Nanobody design against an Oribacterium DUF5640 protein

The nanobody covered a surface of strands and adjoining loops, with mixed hydrophobic, polar and charged side chains, on a DUF5640 domain-containing protein from an unclassified Oribacterium. All structures and outcomes here were computed, not measured, and real binding may differ.

Target: MEDLEGLWSIDEITSYRFKKNGTGALVLPEHSYSFTYTLEEDILEMDFEKEKLRDSTFKVSVVDGVMNLQCLDEFFENEFVLEKSED

Starting nanobody: QVQLVETGGGLVQAGGSLRLSCATSGFTFRRANRGWYRQAPGKERELVASITSGGRANYADSVKGRFTISRDNAKNTISLEMNSLKPDDTAVYYCNIILPGARSDLNWGQGTQVTVSS

Predicted complex (target, then binder):
């Protein structure tokens, strides 16, 4: 089971915060979007509060402070790489 | 403010080609996946091509083999080369970054119109 807790940056202005209690936020310069998540083995499901954002399911791996997300509910094979930030 | 400016659209006959370009100002999206979307009248905006920060590209089935996405991280730009255009490709084309769980919620530019006549 992966440990996702912490702040993970995708770029200079975009980060994802995961908390152990199954909550988190997409953090942008002027907005944050809260979500809940479940993690079962290596399957991450994210459920955002705002109806404009969609739920997403990913296969997740974390190695040496790098989180890789492989989207499972897209017709594209989309992958995302996030790096652990200091909080 | 982040601004996305799409250029390169136009009117072209079926079988023709166009090259779209996307300039981003305000921020640099070095690690973000980026993509091209299109929206035909009365339809929802759809992702047609994506490219990772490392250069791996993915395409919707409807454009595979005809469209090519590329990125220039130094210039903070992406491009879409469109070949063998069909009337069904007629739409306004938009670029944006692609984020996990939030793909359709970011600021959008005005787009660039592509019209393919038979």
């Amino acid at each position: 089971m992966e440990d996702l807790e912490g702040l993970w940056s995708i770029d200079e202005i975009t980060s994802y915060r995961f908390k152990k209690n199954g909550t988190g936020a997409l953090v942008l310069p002027e907005h944050s979007y809260s979500f809940t998540y479940t993690l079962e083995e290596d399957i991450l499901e994210m459920d955002f509060e705002k109806e404009k954002l969609r739920d997403s399911t990913f296969k997740v791996s974390v190695v040496d402070g790098v989180m890789n997300l492989q989207c499972l509910d897209e017709f594209f094979e989309n992958e995302f790489v996030l790096e652990k930030s200091e909080d | 403010q982040v601004q996305l400016v799409e250029t390169g659209g136009g009117l072209v006959q079926a079988g023709g080609s166009l090259r779209l370009s996307c300039a981003t100002s305000g921020f640099t999206f070095r690690r973000a996946n980026r993509g091209w979307y299109r929206q035909a009248p009365g339809k929802e905006r759809e992702l047609v091509a994506s490219i990772t920060s490392g250069g791996r590209a993915n395409y919707a089935d409807s454009v595979k083999g005809r469209f090519t996405i590329s990125r220039d991280n130094a210039k903070n730009t992406i491009s879409l080369e469109m070949n063998s255009l069909k009337p069904d490709d007629t739409a306004v084309y938009y670029c944006n970054i692609i984020l996990p769980g939030a793909r359709s919620d970011l600021n959008w530019g005005q787009g660039t119109q592509v019209t393919v006549s038979s």

Numbering ran sequentially along each chain. At the start, the binder's CDR1 loop lay near target Ile10 and Ile13, CDR2 met target Phe76, and CDR3 reached target Tyr16 and Phe80. Each step was made from, and compared with, the best design so far, called the reference.

Changing binder leucine 99 to arginine, in CDR3, was predicted to boost binding and gave a new reference. Leucine had rested against target Ile10 and Thr14; arginine met Thr14 and Leu26 and hydrogen-bonded to Thr14. Its long stem and polar tip may suit this mixed patch. CDR1 also gained backbone hydrogen bonds to target Glu12.

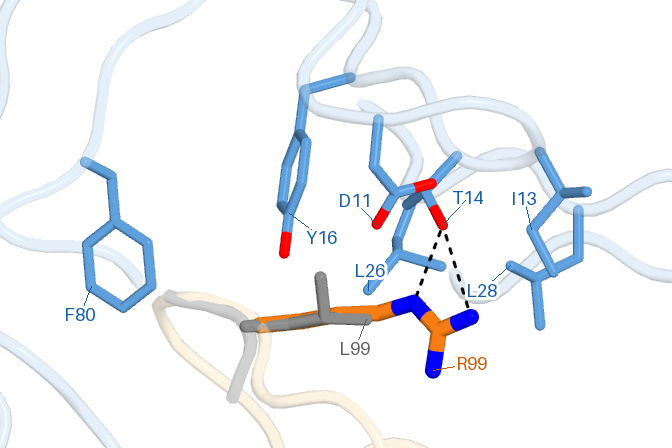
Binder leucine 99 (gray) to arginine (orange), with target residues including Thr14 and Leu26 in blue. In every panel, a dashed line is a polar contact in that particular model; a bond that most other predictions lack is treated as absent in the text.

The next step combined arginine 31 to lysine and asparagine 33 to aspartate in CDR1 with asparagine 58 to valine in CDR2, and predicted binding diminished. Lys31 traded arginine's contacts along target Ser9 to Glu12 for a salt bridge with Glu83. Asp33 lost the hydrogen bond to target Glu79's backbone, and Val58 left target Phe76. Any of these losses could have mattered.

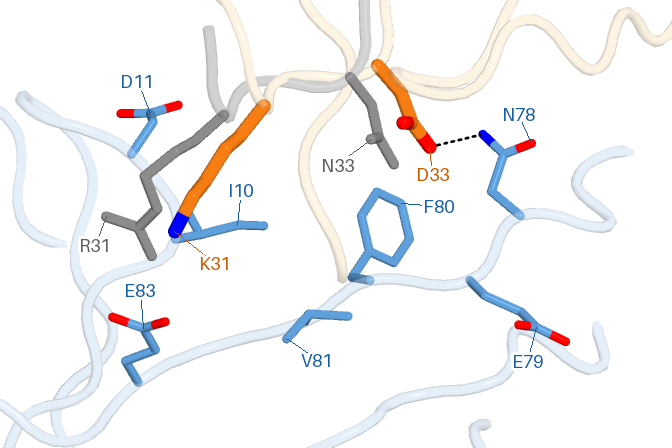
Binder arginine 31 to lysine and asparagine 33 to aspartate, near target Glu79, Phe80 and Glu83.

Threonine 28 to tyrosine and arginine 31 to methionine in CDR1, with tyrosine 59 to serine in CDR2, were also predicted to diminish binding. Tyr28's backbone bonded to target Glu12, and position 59 stayed peripheral. Met31 lay against target Glu83 but lacked arginine's hydrogen bonds to target Ser9, a plausible cost.

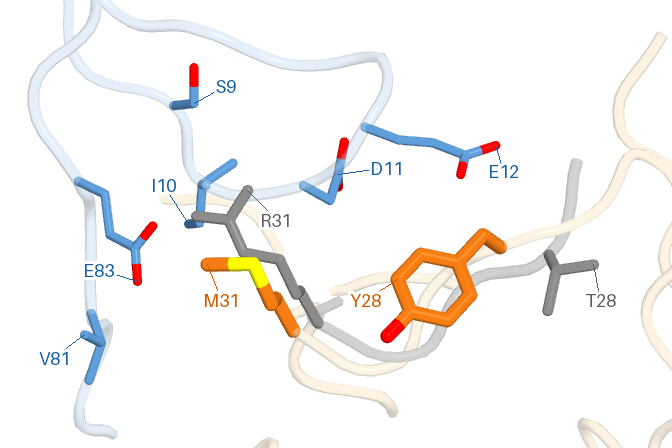
Binder arginine 31 to methionine and threonine 28 to tyrosine, near target Ser9, Glu12 and Glu83.

Serine 50 to leucine, in CDR2, left predicted binding about the same and was not kept. Serine had only grazed target Phe76, whereas the larger leucine packed against Phe76 and Asn78, without evident benefit.

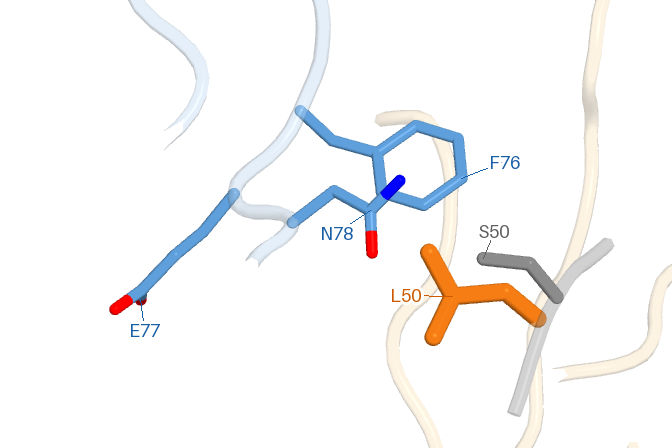
Binder serine 50 to leucine, beside target Phe76 and Asn78.

Alanine 32 to tyrosine, in CDR1, was predicted to diminish binding greatly. Both side chains touched target Asp11, but binder Arg30 and Arg31 lost hydrogen bonds to target Glu12 and Ser9, respectively. The bulky ring may have disturbed its neighbours in this version of the loop.

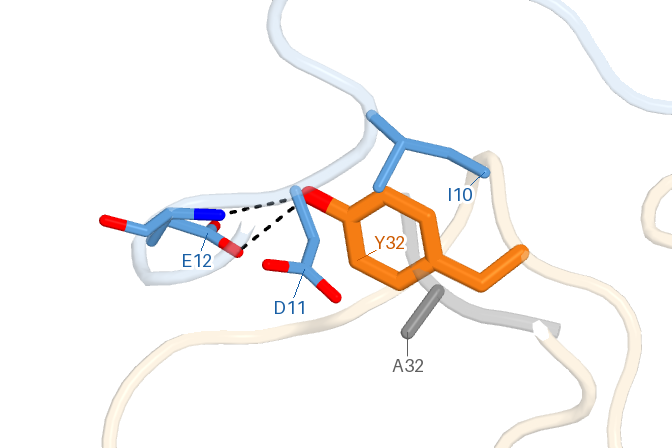
Binder alanine 32 to tyrosine, beside target Ile10, Asp11 and Glu12.

With phenylalanine 29 to proline, isoleucine 51 to valine and proline 100 to valine, one in each CDR, predicted binding diminished sharply. The binder could no longer be placed reliably, so its new contacts were unknown. Phe29 had covered target Glu12 and Ile13, while Ile51 had made no lasting contact. Pro100 had nestled among target Ile10, Tyr16, Phe58, Leu69 and Phe80, making that hydrophobic fit a likely, though unisolated, loss.

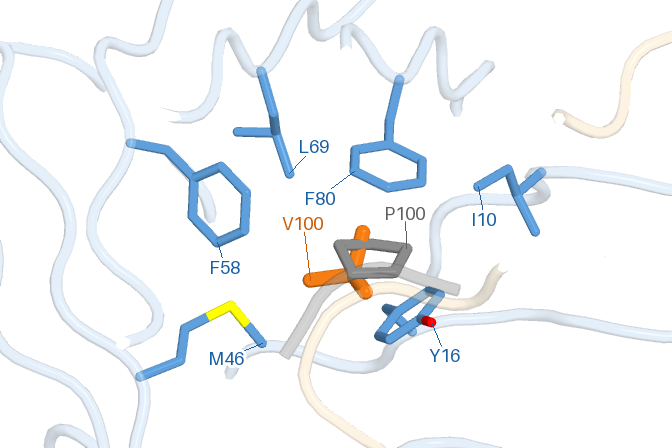
Binder proline 100 to valine, among target Tyr16, Phe58, Leu69 and Phe80.

Phenylalanine 27 to valine in CDR1, serine 50 to leucine in CDR2 and serine 104 to aspartate in CDR3 together boosted predicted binding, and all entered the reference. Val27 touched target Glu12 as well as Ile13, Leu50 again met target Phe76 and Asn78, and Asp104 just reached target Lys52. Binder Asn33 gained a hydrogen bond to target Asn78, and Gly101 paired backbones with target Arg54. Since Leu50 alone had been neutral, the gain probably required at least one of its companions.

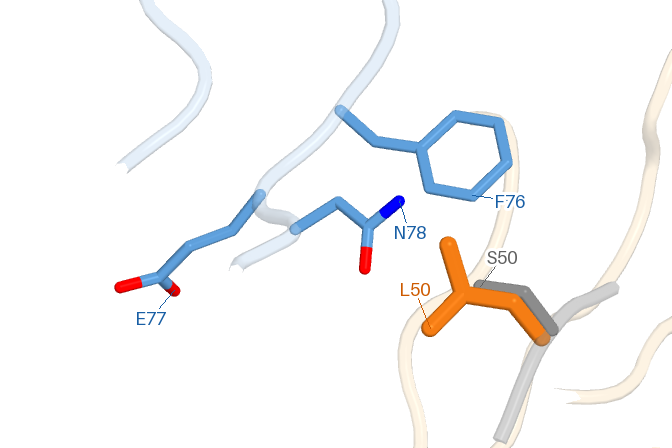
Binder serine 50 to leucine, with target Phe76, Glu77 and Asn78.

Alanine 32 to tyrosine, tried on this reference, was predicted to diminish binding. Tyrosine extended alanine's contact with target Asp11 to Ile10 and Thr14, hydrogen-bonding to Asp11 and Thr14. However, binder Phe29 left target Glu12 and Ile13, and Arg30 lost its backbone bond, perhaps outweighing those gains.

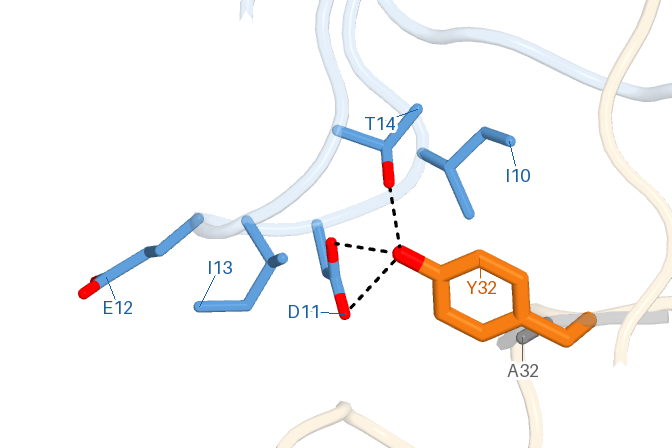
Binder alanine 32 to tyrosine, near target Ile10, Asp11 and Thr14.

Returning arginine 99 to leucine diminished predicted binding. Leucine kept the contact with target Thr14 and added Leu26, so local packing did not explain the result. The cost may have lain in CDR1, where Phe29 and Arg30 lost contacts with target Glu12.

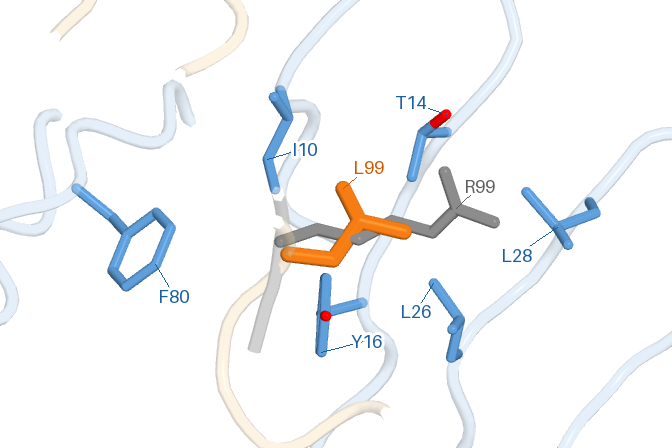
Binder arginine 99 to leucine, beside target Thr14 and Leu26.

Arginine 30 to serine, leucine 50 to serine and arginine 99 to leucine were jointly predicted to diminish binding. Ser30 lost the backbone bond to target Glu12, and Ser50 only brushed target Phe76 and Asn78. Leu99 packed against target Ile10, Thr14 and Leu26, but had already been unfavourable alone, so the serines' share was unclear.

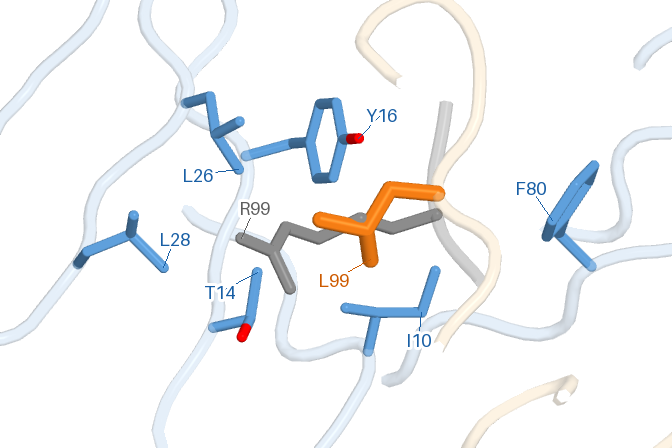
Binder arginine 99 to leucine, among target Ile10, Thr14 and Leu26.

Arginine 56 to asparagine, in CDR2, made little difference to predicted binding, and the reference stood. Neither residue held a consistent contact with the target, which probably explained the tolerance.

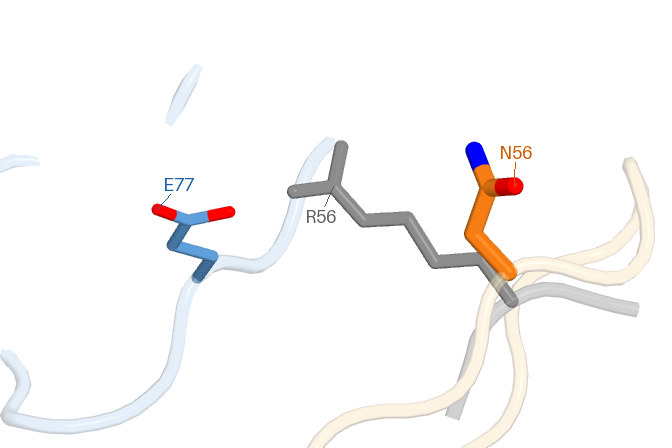
Binder arginine 56 to asparagine, near target Glu77.

Leucine 50 to histidine came with three CDR3 substitutions, isoleucine 98 to phenylalanine, glycine 101 to tryptophan and arginine 103 to valine, and the set was predicted to diminish binding greatly. His50 bonded to target Asn78, and Phe98 still met target Phe80. Trp101 reached hydrophobic target residues including Phe48 and Phe58, while Val103 exchanged the like-charged target Arg54 for Leu26, Tyr33 and Leu53. Yet the backbone pairing with Arg54 vanished, as did hydrogen bonds from binder Asn33 and Asn58. The added bulk may have displaced these polar contacts.

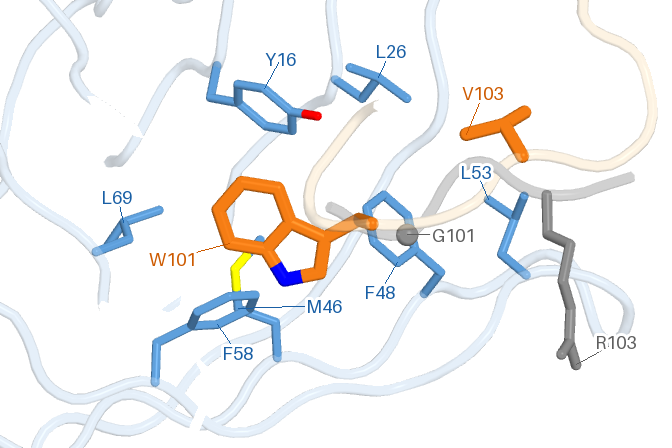
Binder glycine 101 to tryptophan and arginine 103 to valine, among target Leu26, Phe48, Leu53 and Phe58.

Arginine 99 to asparagine sharply diminished predicted binding. The shorter side chain only skimmed target Thr14 and its surroundings, and binder Phe29 and Arg31 lost contacts with target Glu12. Polarity without reach appeared insufficient here.

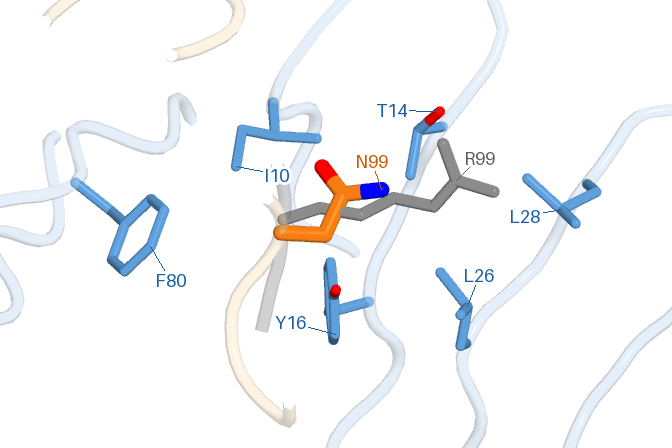
Binder arginine 99 to asparagine, near target Ile10, Thr14 and Tyr16.

After tyrosine 59 to valine, predicted binding was essentially unchanged, and tyrosine stayed. Both residues sat at the fringe of target Phe76, suggesting that the binder's ring contributed little.

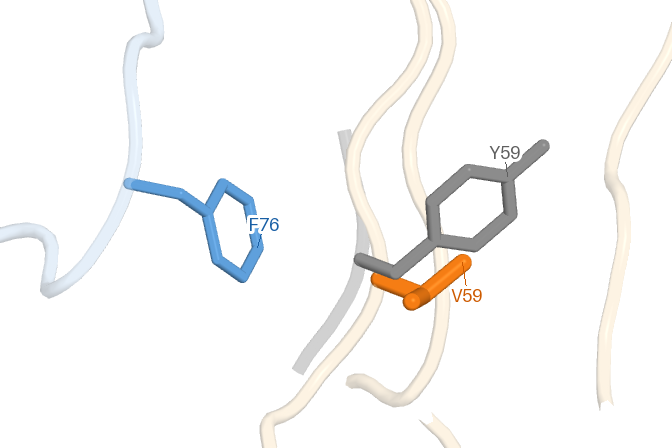
Binder tyrosine 59 to valine, near target Phe76.

Leucine 50 to tyrosine, isoleucine 98 to phenylalanine and glycine 101 to tryptophan were predicted to diminish binding severely. Tyr50 retained target Phe76 but lost Asn78, and Phe98 came away from target Phe80. Trp101 gave up the backbone pairing and this time lay on target Ile10, Leu26 and Phe80. Binder Asn33 and Asn58 again lost hydrogen bonds, consistent with crowding by the larger rings.

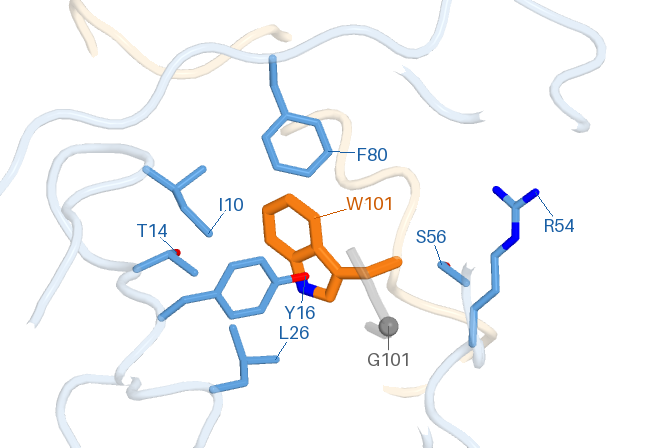
Binder glycine 101 to tryptophan, with target Ile10, Leu26, Arg54 and Phe80.

Arginine 56 to histidine, with alanine 102 to lysine and aspartate 105 to serine in CDR3, left predicted binding roughly level, and none was retained. His56 stayed clear of the target, Lys102 made only glancing contacts as alanine had, and Ser105 preserved the packing against target Tyr33. Binder Gly101 lost its backbone pairing without an evident net penalty.

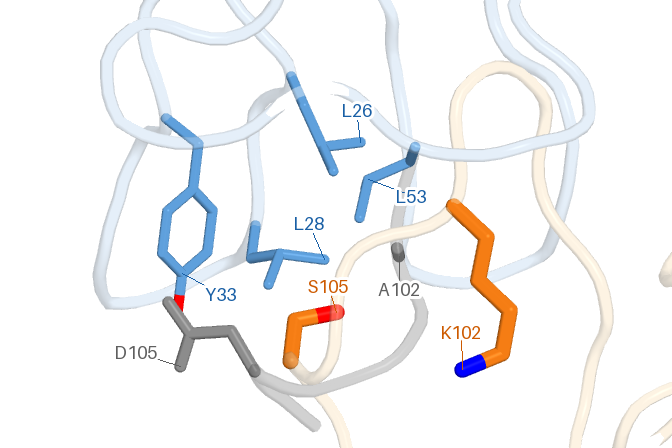
Binder aspartate 105 to serine and alanine 102 to lysine, near target Tyr33 and Leu53.

Valine 27 to phenylalanine, alanine 32 to tyrosine and arginine 34 to methionine in CDR1, with alanine 102 to leucine, were predicted to boost binding and became the reference. Phe27 kept target Ile13 but not Glu12, and position 34 remained off the interface. Leu102 packed against target Leu26 and Leu53, a hydrophobic pair that alanine had scarcely reached. Tyr32 bonded to target Asp11 and Thr14, just as when it was unfavourable alone. Its companions therefore probably tipped the balance, with Leu102 a plausible but unproven contributor.

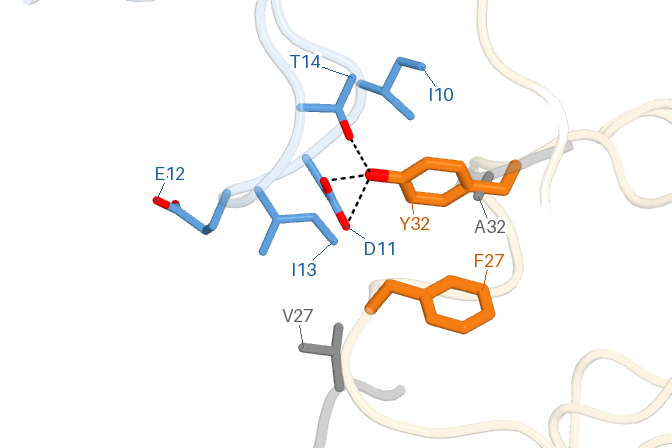
Binder alanine 32 to tyrosine and valine 27 to phenylalanine, along target Asp11, Ile13 and Thr14.

This design was the best overall, with a confidently modelled interface and predicted binding far above the start. It carried Tyr32, Met34, Leu50, Arg99, Leu102 and Asp104 as its differences from the starting nanobody.

Final nanobody: QVQLVETGGGLVQAGGSLRLSCATSGFTFRRYNMGWYRQAPGKERELVALITSGGRANYADSVKGRFTISRDNAKNTISLEMNSLKPDDTAVYYCNIIRPGLRDDLNWGQGTQVTVSS

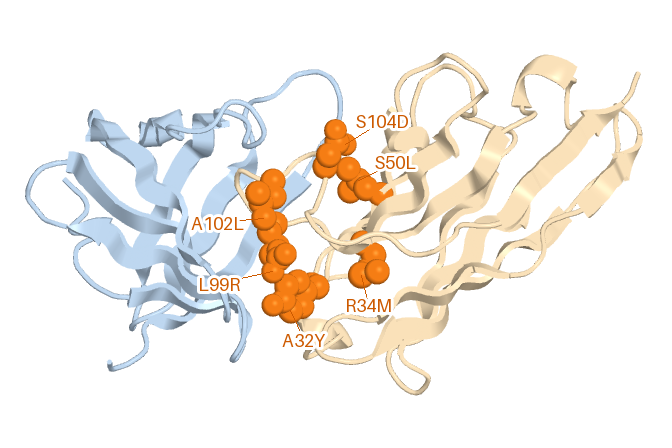
The final complex, with the target pale blue, the binder pale orange and side chains that differ from the start as orange spheres.

The predictions favoured a compact hydrophobic centre, with binder Ile98 and Pro100 against target Phe80 and the proline also meeting target Tyr16 and Leu69. Beside target Thr14, binder position 99 preferred long, charged arginine over leucine and especially asparagine, the clearest single-residue result. Combined substitutions gave less direct support to binder Arg31 and Asn33 as hydrogen-bonding partners, Leu50 and Asn58 along target Phe76 to Asn78, and Leu102 against target Leu26 and Leu53. Binder positions 56 and 59 tolerated the single changes tried. The predictions argued against adding Tyr32 alone, or loading positions 50, 98 and 101 with rings together, where new packing came at the expense of existing hydrogen bonds.